# Shaping a minibinder against a DUF1795 domain protein

The target was a DUF1795 domain-containing protein from Cyclobacterium amurskyense.

Target sequence: MSLDEYYQTFVTYGGLEELSSYEKLSEGEETINGLKGKWFECKYKDRGIFVTNLIYLIPKGDKIFMLTSFSSTEKYPKYKDNFLGMIKSFEAM

Starting minibinder sequence: SRLIKFREPPLKELPEEVADNKDIKIKEENGIITVAVEADREKAEEAVERAVDIALRKGLPFQVIRVPPKDDPDKKGKVVIVIKLIVD

A model of the two together, with the target as the first chain:
Amino acid sequence: MSLDEYYQTFVTYGGLEELSSYEKLSEGEETINGLKGKWFECKYKDRGIFVTNLIYLIPKGDKIFMLTSFSSTEKYPKYKDNFLGMIKSFEAM
Amino acid sequence: SRLIKFREPPLKELPEEVADNKDIKIKEENGIITVAVEADREKAEEAVERAVDIALRKGLPFQVIRVPPKDDPDKKGKVVIVIKLIVD
């Protein structure tokens, strides 16, 4: 399954619409360590708190790694650069 | 496929005895606590749900990395999930 096919399957059928107050905020592509990945941002309400997720899908070999970065929506702008740094340091294990 | 499931936190008890568990490795460096869990998929996802619950209660941001299973017969049915907590 290609990255684009996996991404569309996940955003369509991945259970996201079951999340309370779910909203997709943005999406894009970025190359991480020579590996072309797709990402999106979303928010939803979890246990009474609005949270924002940054989700990266990074293919390597025949596998797709999913990196989910999570914080309260209020704190997300403070920590987004930390999340991006952790994602850019990703090495396939 | 590995899907995100954020419906309900685990109800009360998270087992606290993780220190000497060989399926779990914990490291703290530069304000990040890294917890690596190698377990059956169901147990690994339970650990993610408990980490989400803890992070929500403490207001901690975190990252979950779902590592696809290796092609190793001795690791069949096992997944690796790495949880990184940013602590101030």

All structures and outcomes described here were predicted by computation, and none has been checked by experiment.

## The second helix and third strand

Round 1 introduced L56M in the binder's second helix, and predicted binding went up. Leucine had rested against the target's D46, R47, I49 and F70; methionine kept these neighbours except I49. Its unbranched, flexible chain may have settled more easily on this partly polar, partly hydrophobic patch, although no new contact accounted for the gain. The variant became the current lead.

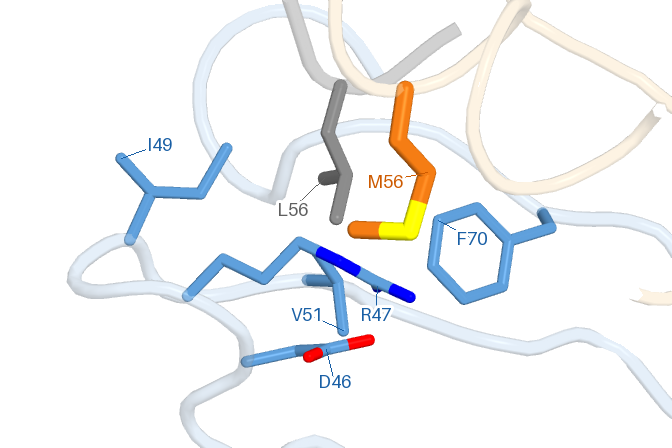
L56M beside the target's D46, R47, I49, V51 and F70, with the old side chain gray, the new one orange and target residues blue. Throughout, dashed lines are the polar contacts of just the one model drawn; the text counts only contacts that most of the models share.

In round 2, the binder with R66M was a far weaker predicted hit than the current lead. R66, in the binder's third strand, had paired with the target's M66 through backbone hydrogen bonding. Methionine could in principle do the same, yet the variant could not be placed reliably on the target. The contacts left the loss unexplained, and arginine stayed.

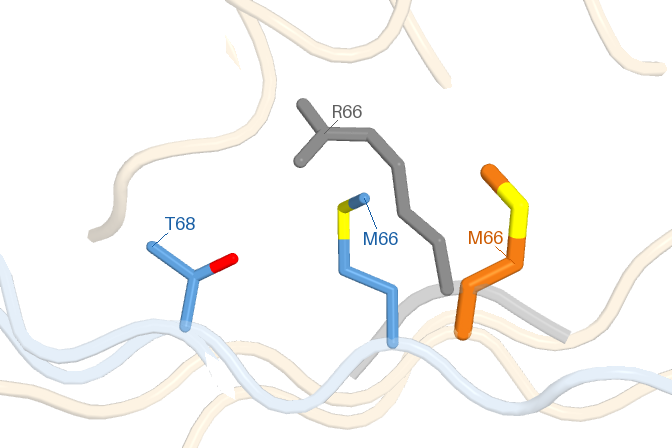
R66M with the target's M66 and T68.

The E49D variant of round 3 was predicted to bind about as well as the current lead. E49, on the binder's second helix, had formed a salt bridge with the target's R47. The shorter aspartate made no lasting contact, the binder shifted, and its V82 met the target's M93. Either the bridge mattered little or the new position compensated for it. The replacement was not kept.

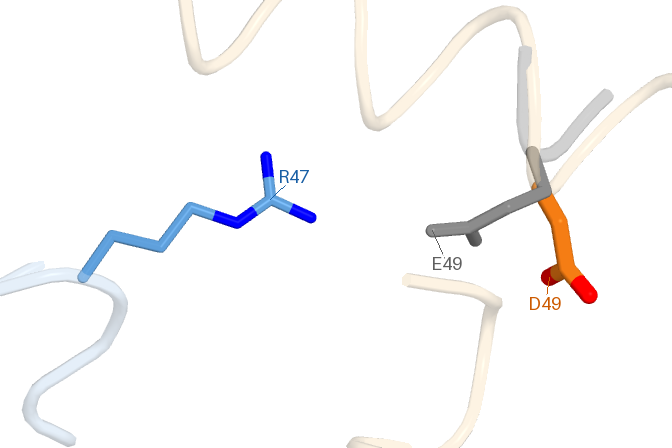
E49D with the target's R47.

Engineered into the current lead in round 4, F62E greatly loosened modelled binding. F62, in the binder's third strand, had both hydrogen-bonded to the backbone of the target's F70 and leaned against that residue. With glutamate, no dependable complex emerged. Exchanging an aromatic ring for a charge beside a hydrophobic partner was the likely cost, and F62 remained.

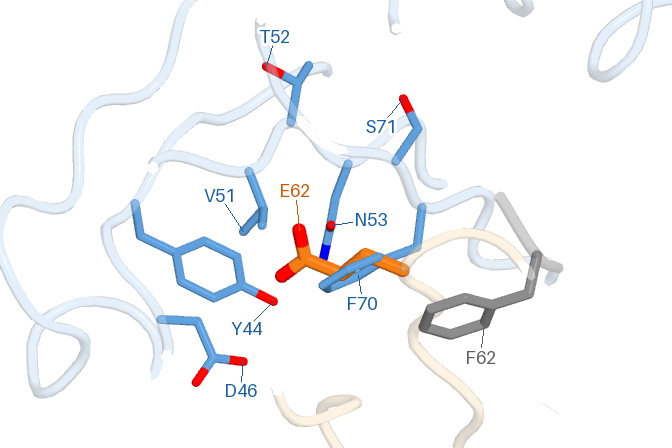
F62E, laid onto the earlier design's pose, with the target's Y44, D46, V51, T52, N53, F70 and S71.

Given R66V, the variant of round 5 was expected to fall far short of the current lead. The backbone pairing with the target's M66 gave way to an uncertain arrangement of the two proteins. Valine generally suits strands, so that preference was evidently not enough here. Like methionine, it lacked arginine's charge, a possible but unproven cause. It was discarded.

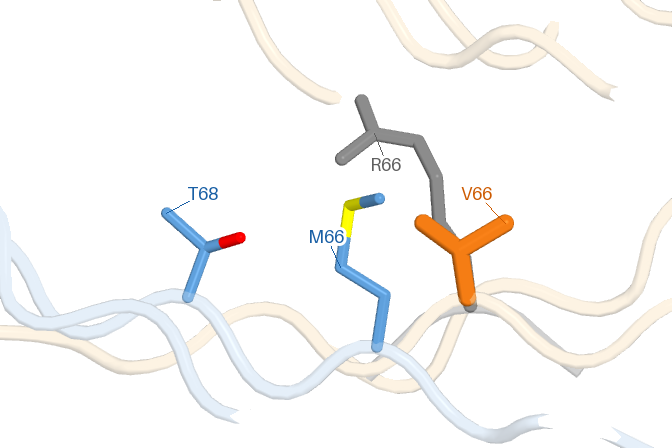
R66V with the target's M66 and T68.

## The paired strand and its neighbours

With I86A in round 6, predicted binding dropped sharply. I86, in the binder's fourth strand, had nestled against Y79, F83 and M86 on a helical stretch of the target. The alanine variant had no well-defined binding position. A lone methyl group probably could not cover this hydrophobic surface, and isoleucine was retained.

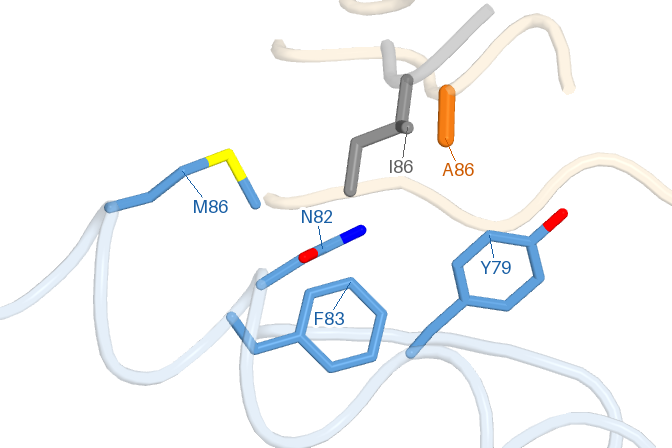
I86A with the target's Y79, N82, F83 and M86.

In round 7, the binder with I32V and V64I was a comparable hit to the current lead in the predictions. Position 32, in the binder's second strand, had no persistent target contact with either side chain. Position 64, in the third strand, kept its backbone pairing with the target's T68, and the binder's M56 picked up the target's I49. Both replacements preserved branched, hydrophobic character, which may explain why the pair was tolerated. Neither was carried forward.

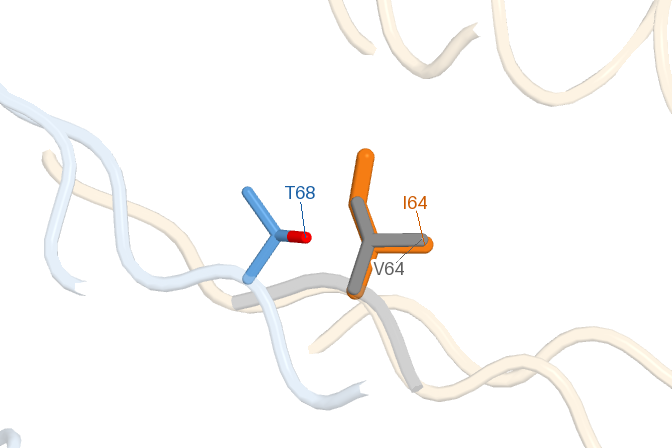
V64I with the target's T68.

The I32G variant of round 8 was predicted to bind much worse. The binder's I32 had touched the target's M86 in the starting design but did not do so consistently in the current lead, so a lost contact hardly explained why the glycine variant found no convincing placement. Unlike valine, glycine removes the side chain and favors strands poorly, so it may have undermined the binder's own fold. I32 stayed.

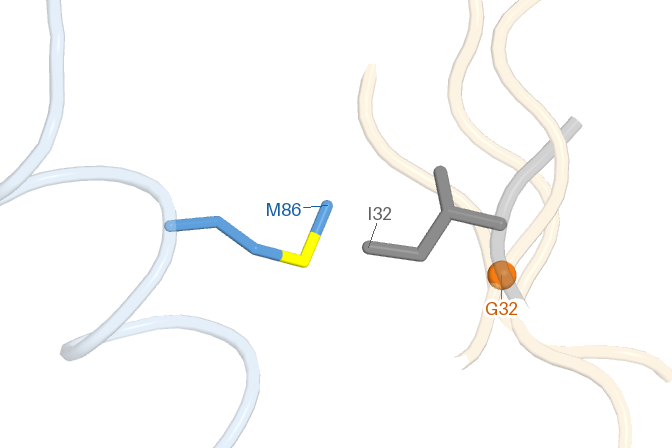
I32G with the target's M86.

Added together in round 9, D53F and R66E loosened modelled binding. The binder's D53, on the second helix, had made a salt bridge with the target's R47, while R66 had paired with the target's M66. Phenylalanine could not form that bridge, glutamate reversed the charge at 66, and the resulting complex was uncertain. The loss could not be assigned to either replacement alone, and both were dropped.

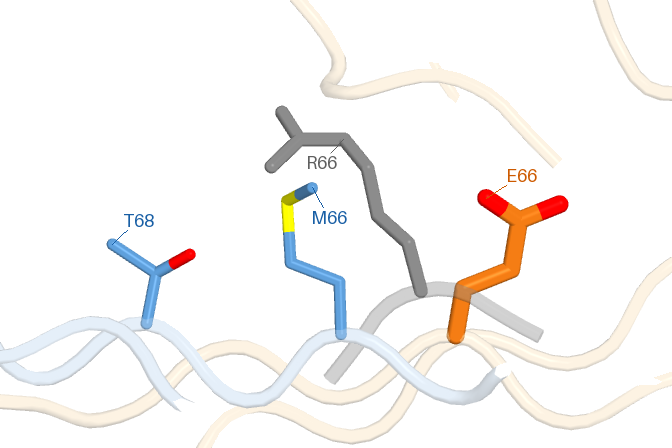
R66E with the target's M66 and T68.

## Along the third strand from end to end

Given P68Y, the variant of round 10 was expected to surpass the current lead. P68, at the end of the binder's third strand, had lain against the target's K63. Tyrosine instead formed a backbone hydrogen bond with the target's I64. Proline has no amide hydrogen to donate, so removing it plausibly let the strand pairing run further.

Nearby, the binder's K70 gained backbone bonding to the target's D62, its V67 reached the target's K63, and its D71 no longer sat near the like charge of D62. Farther away, the binder's M56 touched the target's I49. This design, carrying L56M and P68Y, became the current lead.

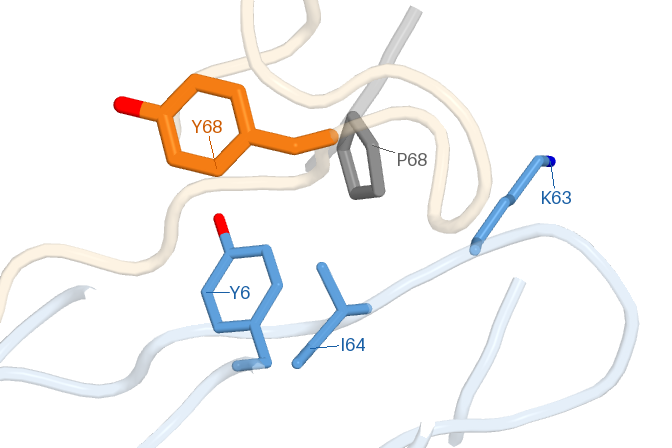
P68Y with the target's Y6, K63 and I64.

With F62D in round 11, predicted binding fell steeply. The binder's F62 had again supplied backbone pairing and nonpolar contact with the target's F70, and the aspartate variant could not be positioned with any certainty. This echoed the glutamate result, suggesting that an acid of either length was a poor substitute for the ring. Phenylalanine was kept.

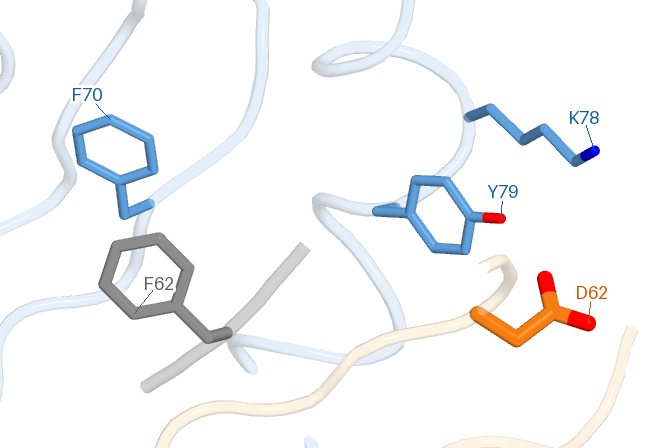
F62D, laid onto the earlier design's pose, with the target's F70, K78 and Y79.

In round 12, the binder with G59Q was computed to be a hit on a par with the current lead. G59, in the loop before the binder's third strand, had hydrogen-bonded through its backbone to the target's K75, whereas glutamine only grazed that lysine. The bond therefore seemed dispensable, but the replacement offered no advantage and was not adopted.

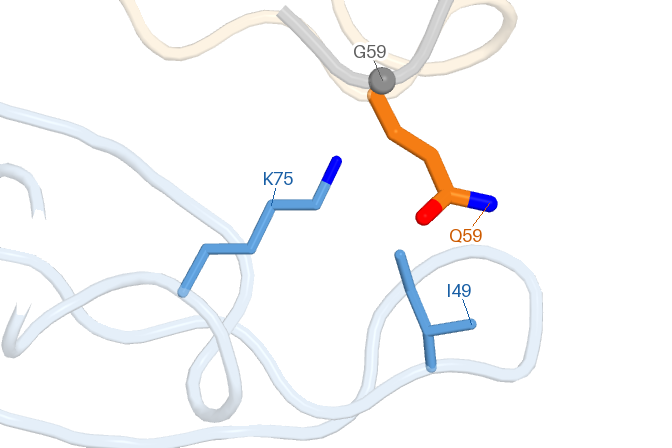
G59Q with the target's I49 and K75.

The R66K variant of round 13 was predicted to bind worse. Lysine preserved the backbone pairing with the target's M66 and also rested against that residue. The binder's Y68 and V82 gained contact with the target's I64 and M93, respectively. These additions did not explain the decline, but positive charge alone apparently could not stand in for arginine, which remained in place.

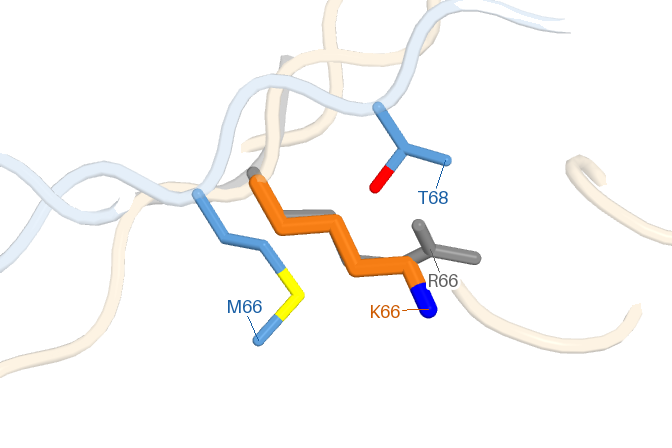
R66K with the target's M66 and T68.

## Position 63 and the flanking loops

Engineered into the current lead in round 14, P61K and K70R greatly loosened predicted binding. The binder's P61, just before the third strand, had sat against the target's Y79 and F83. Its K70, in the loop after that strand, had touched the target's P59, D62 and K63, with backbone bonding to D62. The variant gave no trustworthy complex. Replacing a rigid, nonpolar ring with a flexible charge beside aromatic residues was a plausible cause, but the two effects were not separated. Both replacements were set aside.

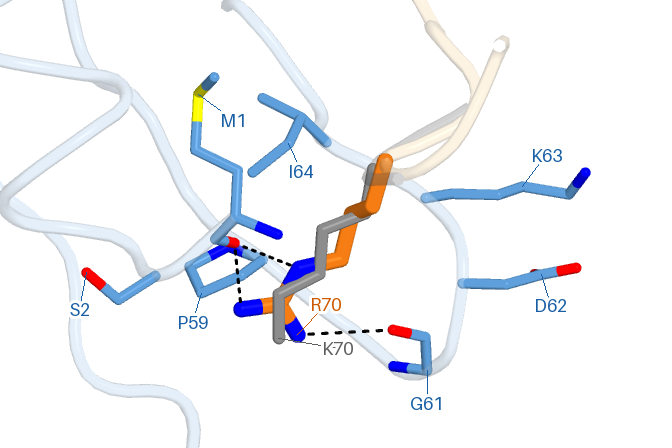
K70R with the target's M1, S2, P59, G61, D62, K63 and I64.

Given Q63N, the variant of round 15 was expected to fall short of the current lead. In the binder's third strand, both glutamine and asparagine hydrogen-bonded to the target's S69 and lay against S69 and M86. The unchanged partners offered no explanation, though the shorter side chain may have reached them with poorer geometry. Q63 was retained.

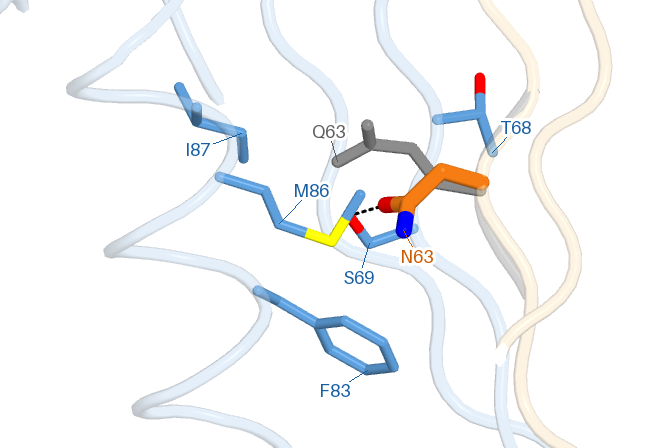
Q63N with the target's T68, S69, F83, M86 and I87.

With Q63W and K70Q in round 16, predicted binding went down by a wide margin. The binder's W63 spread across the target's S69, F83, M86 and I87 but lacked the hydrogen bond to S69. Its Q70 kept the backbone bond to the target's D62 and traded contact with P59 for I64. Meanwhile, the binder's M56 lost the target's I49 and F70, and its I86 lost F83. The bulky tryptophan may have pushed neighbouring groups off their partners, though it was never tested alone. Neither replacement was kept.

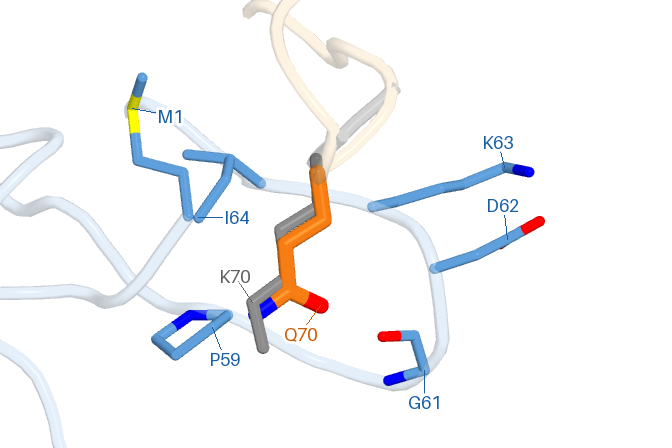
K70Q with the target's M1, P59, G61, D62, K63 and I64.

In round 17, the binder with A36R and K70P was a far stronger predicted hit than the current lead. Position 36, in the binder's second strand, made no sustained target contact before or after. Proline at 70 gave up lysine's backbone bond to the target's D62 and merely brushed K63, while the binder's Y68 gained contact with the target's Y6. Proline may have stiffened the loop and helped orient the tyrosine, or arginine may have acted within the binder. The contacts did not settle which mattered, and both were carried forward.

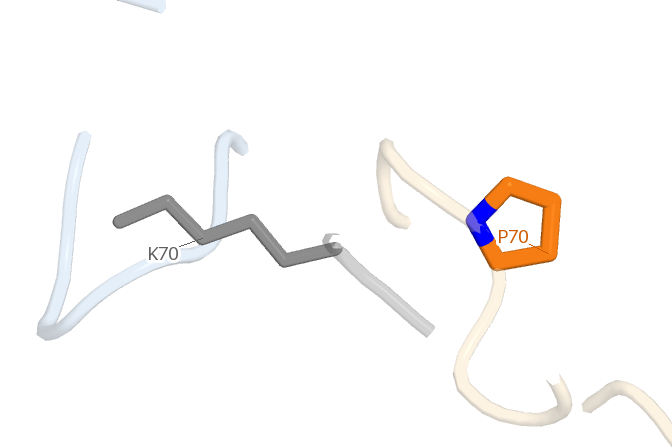
K70P, with the old binder laid onto the new pose and no target residue near enough to be drawn.

## What the target asks of a binder

The best design combined A36R, L56M, P68Y and K70P. It had a confidently modelled interface and was predicted to bind far better than the starting design.

Final sequence: SRLIKFREPPLKELPEEVADNKDIKIKEENGIITVRVEADREKAEEAVERAVDIAMRKGLPFQVIRVYPPDDPDKKGKVVIVIKLIVD

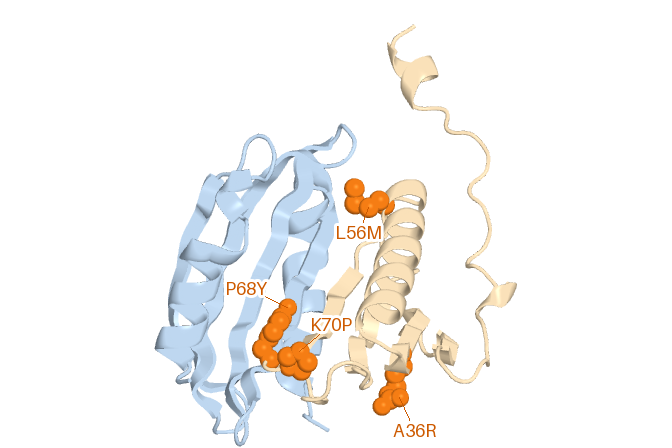
The whole final complex, with the target pale blue, the binder pale orange and side chains that differ from the start as orange spheres.

The predictions favored a binder that extended the target's sheet, with binder residues 62, 64, 66 and 68 pairing through their backbones with the target's F70, T68, M66 and I64. Position 68 did better with tyrosine, which could donate a backbone hydrogen bond and eventually reached the target's Y6, than with proline. Position 66 preferred arginine to lysine, methionine or valine, for reasons the contacts did not reveal.

Around that strand, the models favored nonpolar cover: the binder's M56 and F62 against the target's F70, and its P61 and I86 against Y79 and F83. Glutamine suited binder position 63, facing the target's S69, and the binder's D53 maintained a salt bridge with the target's R47, although its value was never isolated. Away from the main contacts, arginine at 36 and proline at 70 were favored as a pair.

The predictions argued against acidic residues at binder position 62, shortening the side chain at 63 or 86, and glycine at 32. Additional contacts alone did not ensure better predicted binding.